Our target is a TetR family transcriptional regulator from Actinomycetes.

Target sequence: MAARRERRLRRGDGGAGDAKDRARPAGRLTFSERLRPIDLAVRDWARRDPAVAERLRRVDNRRMELLRETIGTFCTDPDEIEARSLMAFCMAIGSHFLAAEHPGRTRAEVIETAGSLILDRPPHRLGH

Starting binder sequence: MSLFEIKIKLMSSPEVYQLLIEDEDDEDREVGDHLMLLLIDGESPEELLEGVDKFLERFGKNKKVKKIKKRFEEFKKVLRENM

This is the structural model for those sequences.
């Protein structure tokens, strides 16, 4: 489930300062109320509600299981499977928090390249 | 209406909100966990619609889910209108 979200991450974030870089009128009302992914809303809610935090922990565990299954189709080292899964999950979540700009590139282009690095690279064990 | 607004509208209904914050037993816990997961994972109206159908198929006999089945059907209608 989380792996599919990596390929479909919503572009942009709450950092409205980047609106001028998109070559479209950043001040138009149609984009002034950009909605954050529901993932961010749930994680913010979890900071205030212990029952939600506990549920989110269980849901995140299921999402990690799916990532391990997906990465396990082409990677056999369990330490590498875990690390690639964590990197993919962190990228999916973190992309919603980062306000950083990418000179000469869109966030979507950078995420696609990062996804390729995480999912397509050969295993990295000391014997390589 | 954006997919985010549709999801927030569902999560804000009192009975659905209760499913997300209240666990009376192990089945209710699984209901809430899967509901949260489907809301997080659905990145298109098509994906979310499929997820809701699977959710109702799996949990449709749960007493809390039965109570709000009409709300889920209304939600599905809104999703179809935004495809």
């Amino acid at each position: 489930m989380a792996a599919r979200r990596e390929r479909r991450l919503r572009r942009g974030d709450g950092g409205a300062g980047d609106a001028k870089d998109r070559a479209r009128p950043a001040g138009r009302l149609t984009f002034s109320e950009r909605l954050r992914p529901i993932d961010l809303a749930v994680r913010d809610w979890a900071r205030r509600d212990p029952a939600v935090a506990e549920r989110l922990r269980r849901v995140d565990n299921r999402r990690m299981e799916l990532l391990r299954e997906t990465i396990g189709t082409f990677c056999t080292d369990p330490d590498e499977i875990e690390a690639r899964s964590l990197m993919a999950f962190c990228m999916a979540i973190g992309s919603h928090f980062l306000a950083a700009e990418h000179p000469g590139r869109t966030r979507a282009e950078v995420i696609e390249t990062a996804g390729s690095l995480i999912l397509d690279r050969p295993p990295h064990r000391l014997g390589h | 209406m954006s997919l985010f607004e549709i999801k927030i509208k569902l999560m804000s209904s009192p009975e659905v909100y209760q499913l997300l914050i209240e666990d009376e037993d192990d089945e209710d816990r699984e209901v809430g966990d899967h509901l949260m997961l489907l809301l997080i994972d659905g990145e298109s109206p098509e994906e979310l619609l499929e997820g809701v159908d699977k959710f109702l198929e799996r949990f449709g006999k749960n007493k809390k889910v039965k109570k709000i089945k009409k709300r889920f059907e209304e939600f599905k209608k809104v999703l179809r209108e935004n495809m």

Every structure and binding outcome here is a computer prediction, not a measurement.

## Trial 1: Positions 4 and 23

We mutate the binder from F to P at position 4 and D to E at position 23. The predicted interaction suffers, and the complex cannot be placed reliably. F4 had rested against target P37 and I38, while D23 formed salt bridges with target R55 and R58. Proline may disturb the first helix, but we cannot separate the mutations. The starting design remains our reference, the best so far.

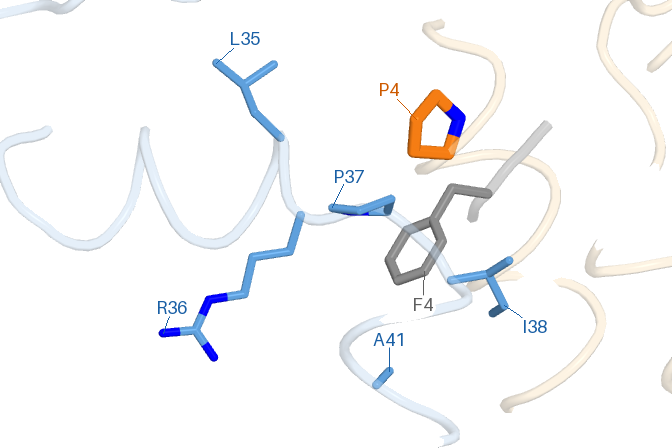
F to P at binder position 4 near target P37 and I38, with the old side chain gray, the new one orange and target residues blue. Each close-up shows one of several predicted models, with close polar atoms joined by dashes; the text counts only contacts that most of the models share.

## Trial 2: Positions 32 and 41

Next come G to A at position 32 and D to E at position 41. One would expect this variant to bind far more tightly than the reference. Alanine rests against target R55, which glycine only grazed, and the longer glutamate forms a salt bridge with target R63. Elsewhere, binder F4 reaches target A41 and binder Y17 hydrogen-bonds to target D49, although some contacts with target W45 and R55 disappear. Either mutation could be responsible, and both enter the new reference.

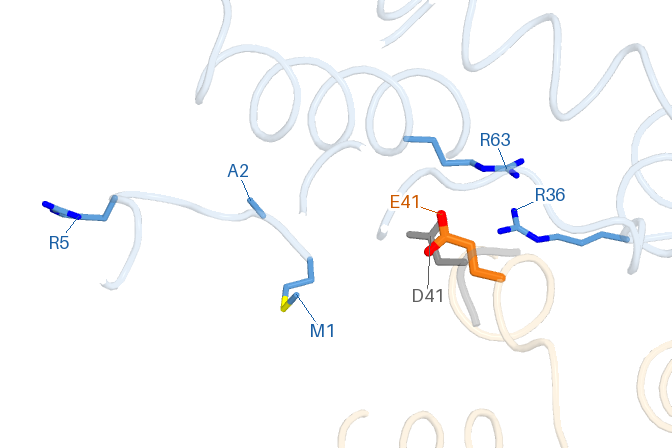
D to E at binder position 41, with target R5, R36 and R63.

## Trial 3: Positions 22 and 32

We try E to A at position 22 and A to M at position 32. Per the model, binding drops sharply, leaving no dependable arrangement. Both original residues touched target R55, E22 through a backbone hydrogen bond. Methionine may crowd that spot, or losing an acid near the arginine may matter.

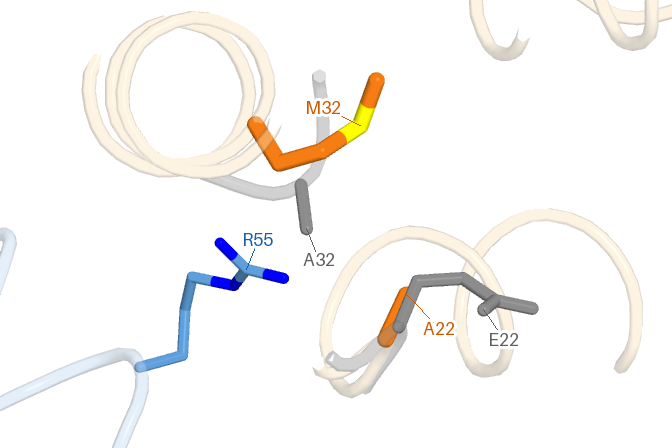
E to A at binder position 22 and A to M at position 32, beside target R55.

## Trial 4: Positions 21 and 33

Now take I to D at position 21 and D to W at position 33. The modelled interaction suffers badly, and the binder's placement becomes uncertain. I21 had touched target A51, and D33 paired with target R55 and R58. We have put charge at a nonpolar contact and bulk in place of salt bridges, either plausibly costly.

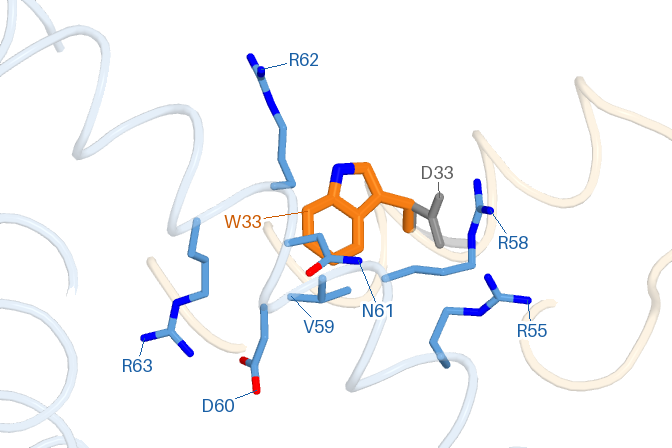
D to W at binder position 33, laid onto the earlier pose near target R55, R58 and R62.

## Trial 5: Position 29

Here we have R to P at position 29, alone. We would expect much weaker binding, and no trustworthy complex emerges. R29 had leaned against target R58 despite their shared charge. Proline removes that repulsion, but probably disrupts the third helix, which supplies much of the interface.

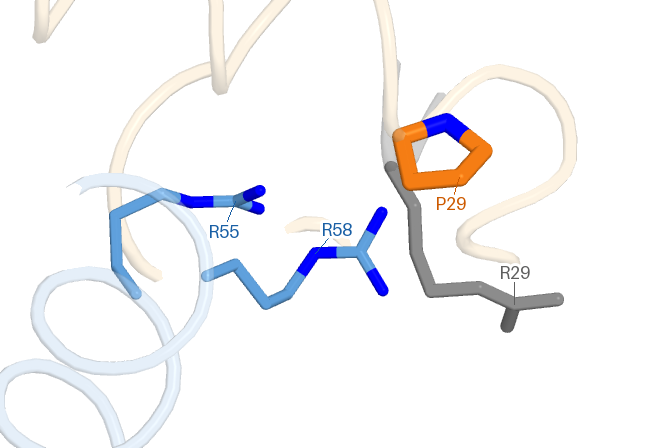
R to P at binder position 29, with target R55 and R58.

## Trial 6: Positions 4 and 11

We make F to V at position 4 and M to F at position 11. Predicted binding moves downward. Valine keeps target P37 and I38 but loses A41. Methionine had fitted against target I38 and V42, whereas phenylalanine only brushes W45. Both positions remain hydrophobic, suggesting that shape matters too.

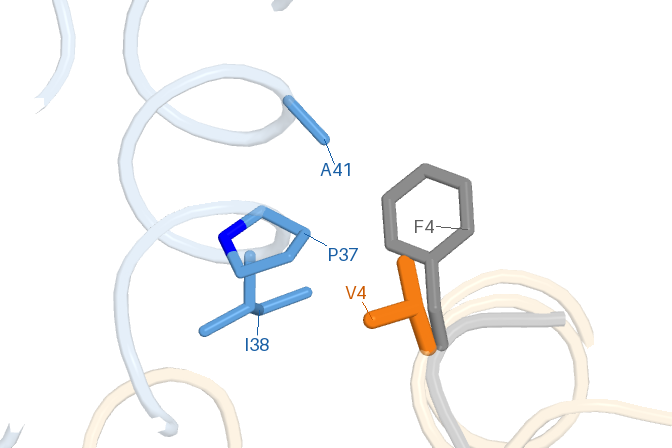
F to V at binder position 4, with target P37, I38 and A41.

## Trial 7: Positions 20 and 41

The mutations are L to P at position 20 and E to S at position 41. The computed interaction suffers heavily, with no convincing bound arrangement. Proline could distort the backbone through which L20 hydrogen-bonded to target R55, and serine cannot replace glutamate's salt bridge with target R63.

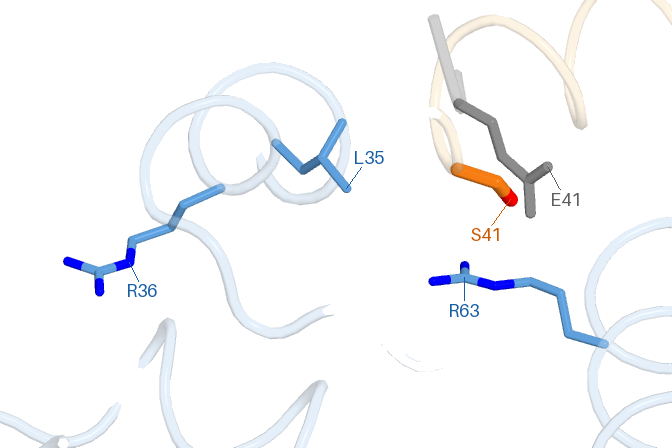
E to S at binder position 41, with target L35, R36 and R63.

## Trial 8: Positions 4 and 37

Consider F to M at position 4 and L to K at position 37. One would expect far weaker binding, and the model cannot settle the complex. Methionine gives up the ring that covered target P37, I38 and A41. Leucine had touched target V59 and R63, where lysine's charge probably suits neither the nonpolar valine nor the positive arginine.

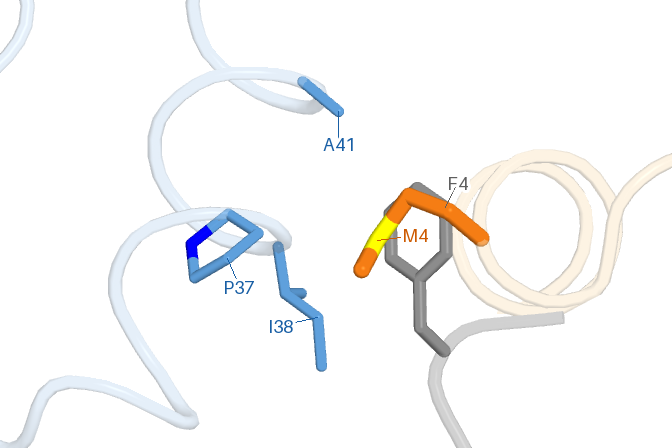
F to M at binder position 4, with target P37, I38 and A41.

## Trial 9: Positions 4 and 41

We try F to E at position 4 and E to Q at position 41. Per the model, binding falls steeply. E4 keeps target P37 but loses I38 and A41, while neutral Q41 merely grazes target R63 and L35. Hydrophobic coverage and a salt bridge go together, so their separate costs are unknown.

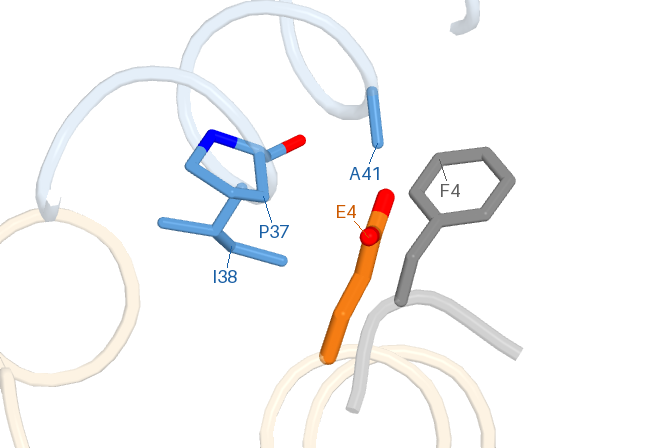
F to E at binder position 4, with target P37, I38 and A41.

## Trial 10: Positions 4 and 20

Now F to M at position 4 accompanies L to A at position 20. The predicted interaction suffers greatly, and its geometry is unresolved. Again we lose the ring beside target P37, I38 and A41. Alanine could in principle keep L20's backbone bond to target R55, though a smaller side chain may support that region less well.

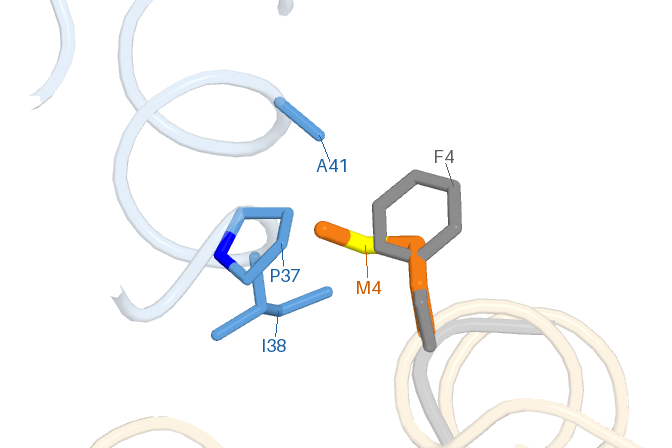
F to M at binder position 4, laid onto the earlier pose near target P37, I38 and A41.

## Trial 11: Position 20

We change L to K at position 20 by itself. We would expect much weaker binding, with no reliable placement. Leucine's contact with target R55 ran through the backbone, yet the side chain evidently matters. Lysine may be repelled by that arginine, and it also sacrifices leucine's hydrophobic shape.

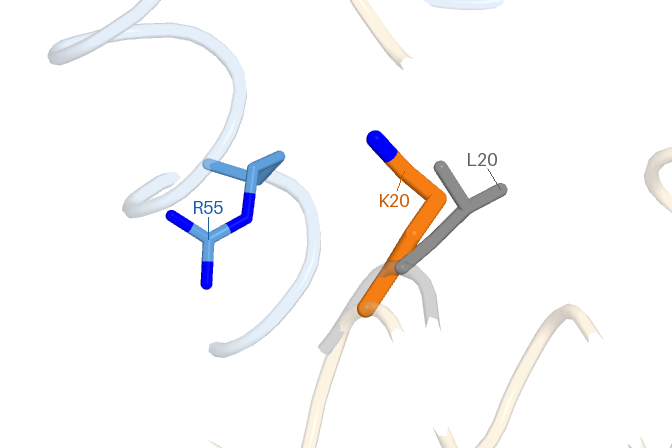
L to K at binder position 20, laid onto the earlier pose beside target R55.

## Trial 12: Positions 29 and 32

Next are R to F at position 29 and A to F at position 32. Modelled binding drops a long way, and no credible complex forms. R29 had touched target R58, and A32 target R55. These rings may be too bulky here, consistent with the earlier methionine at position 32, although neither trial isolates that position.

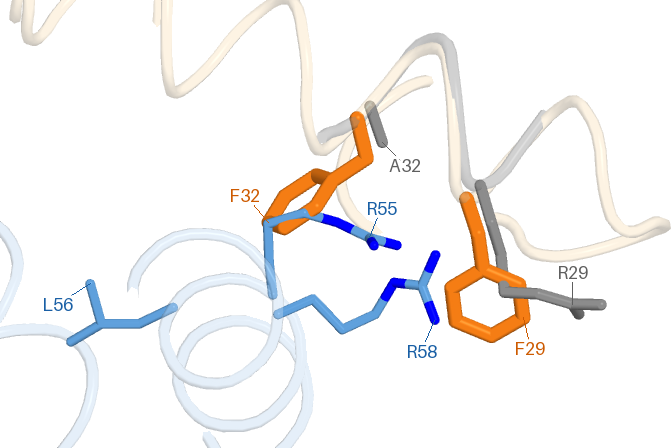
R to F at binder position 29 and A to F at position 32, laid onto the earlier pose near target R55, L56 and R58.

## Trial 13: Position 8

Take I to W at position 8. The predicted interaction benefits. Isoleucine touched target I38, while tryptophan spans I38, A41 and W45. Its broad ring probably buries more of this hydrophobic surface. The gain belongs to this mutation alone, and it joins the reference.

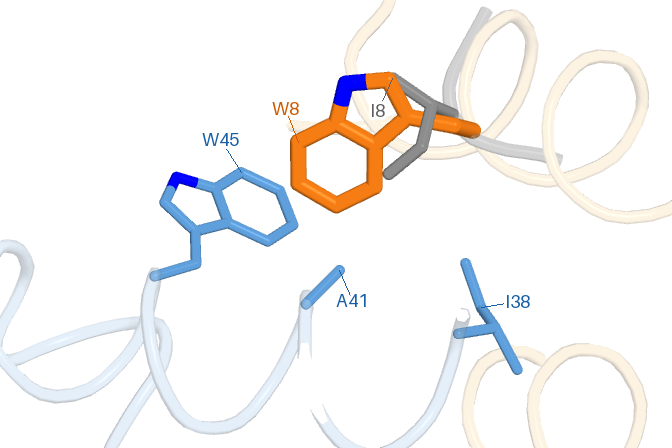
I to W at binder position 8, with target I38, A41 and W45.

## Trial 14: Positions 20 and 29

We make L to E at position 20 and R to T at position 29. One would expect weaker binding. Glutamate forms salt bridges with target R55 and R58, and threonine keeps contact with R58. But the binder shifts: its I21 leaves target A51, and its E22 and D33 lose their bonds to target R55. The new charge pairs apparently do not repay those losses.

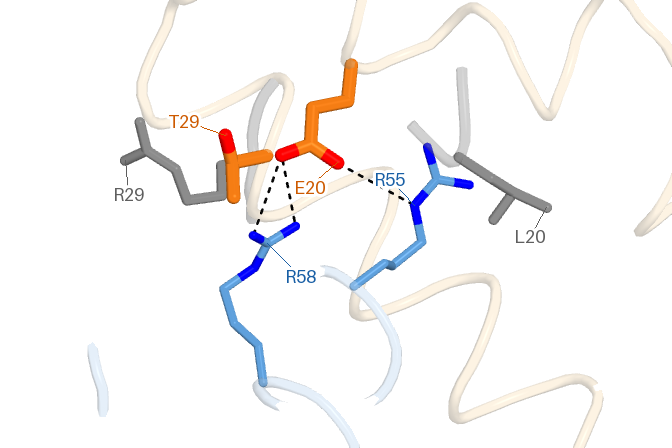
L to E at binder position 20 and R to T at position 29, near target R55 and R58, with the old binder laid onto the new pose.

## Trial 15: Position 67

Here is K to E at position 67. Per the model, binding moves neither up nor down appreciably. Neither side chain, on the fifth helix, touches the target steadily, which probably explains why reversing the charge matters so little. We keep the reference.

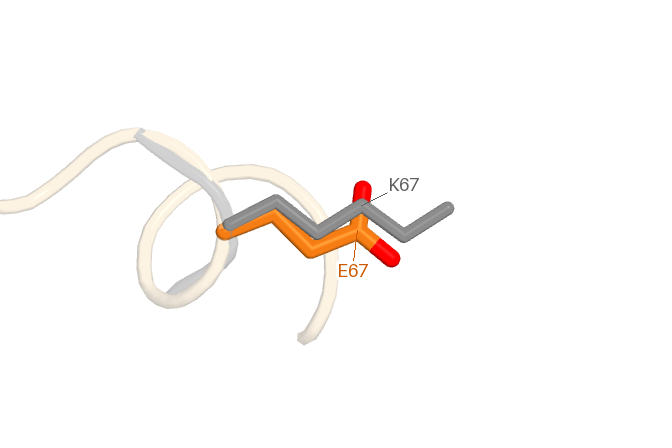
K to E at binder position 67, with no target residue close enough to draw.

## Trial 16: Positions 23 and 29

We try D to P at position 23 and R to H at position 29. The computed interaction benefits. In the reference, D23 sits in a loop near like-charged target E54; proline removes that charge and just brushes target R55. Histidine stays against target R58 without arginine's full positive charge and adds hydrogen bonding to R55, though binder E22 loses its own. Binder W8, L20 and M36 also gain contact with target V42, W45 and L56, respectively. Reduced repulsion may help at either position, and we carry both mutations forward.

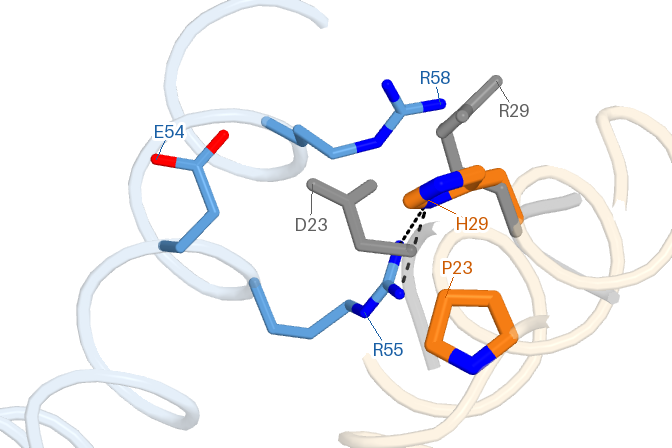
R to H at binder position 29 and D to P at position 23, with target E54, R55 and R58.

## Trial 17: Positions 34 and 40

Now come H to T at position 34 and I to L at position 40. We would expect this variant to bind about as tightly as the reference. Threonine hydrogen-bonds to target R62, where histidine had no steady partner. Leucine settles against target I38, D39, V42 and R63, improving on isoleucine's glancing contacts, but binder L20 loses target W45. These changes may cancel out, and the reference stays.

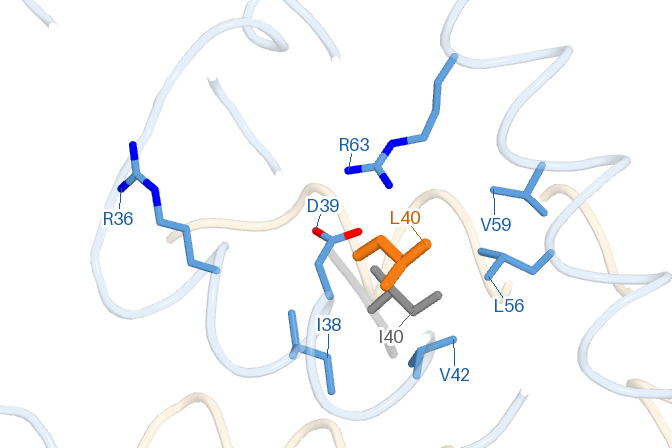
I to L at binder position 40, with target I38, D39, V42 and R63.

## Trial 18: Positions 29 and 36

We make H to K at position 29 and M to W at position 36. Predicted binding plunges, and the binder's location is uncertain. Lysine returns positive charge to where histidine met target R55 and R58. Tryptophan may not fit where flexible methionine nestled among target V42, R55, L56 and V59.

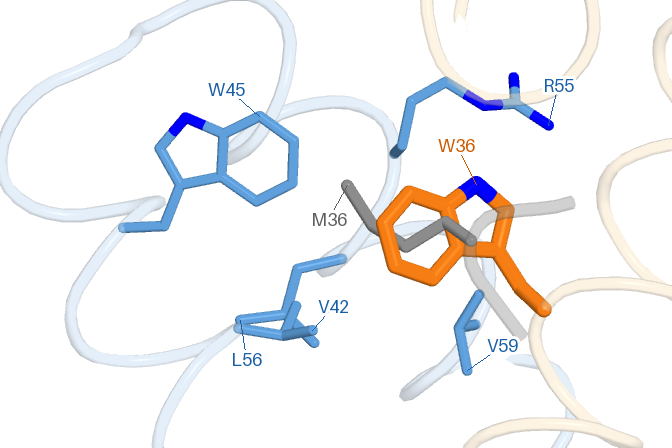
M to W at binder position 36, with target V42, R55, L56 and V59.

## What the target wants

The best design comes from trial 16 and is predicted to bind far better than the start, with a confidently modelled interface. It carries the mutations to W8, P23, H29, A32 and E41.

Final binder sequence: MSLFEIKWKLMSSPEVYQLLIEPEDDEDHEVADHLMLLLIEGESPEELLEGVDKFLERFGKNKKVKKIKKRFEEFKKVLRENM

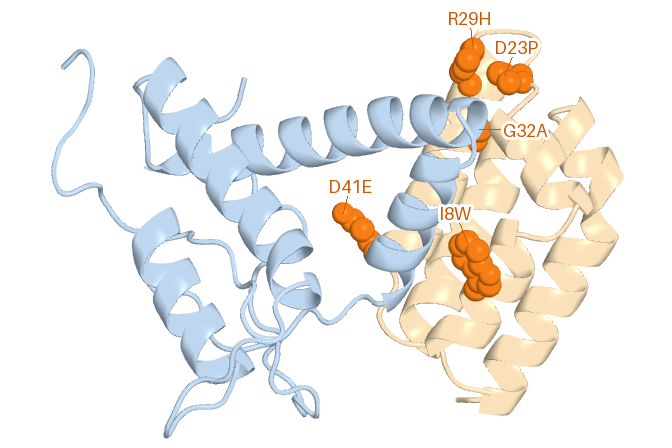
The final complex, with the target pale blue, the binder pale orange and side chains that differ from the start as orange spheres.

The predictions favor hydrophobic coverage of target P37, I38, A41, V42 and W45, using aromatic binder residues F4 and W8 alongside flexible M11. On the binder's second helix, Y17 hydrogen-bonds to target D49, while nonpolar L20 and I21 meet target W45 and A51. Binder M36 and L37 extend the nonpolar contact to target L56 and V59.

Around target R55 and R58, the predictions favor an acid at binder position 33, a small alanine at 32 and a hydrogen-bonding histidine at 29. Binder E41 is worth retaining, although its salt bridge with target R63 is not among the final design's main contacts.

The predictions discourage proline in the contacting helices, lysine facing the target's arginines, bulky replacements at binder positions 32, 33 and 36, and new salt bridges that displace existing contacts. Most of these lessons rest on paired mutations; the firmest are the modelled gain from W8 and the losses from K20 and P29.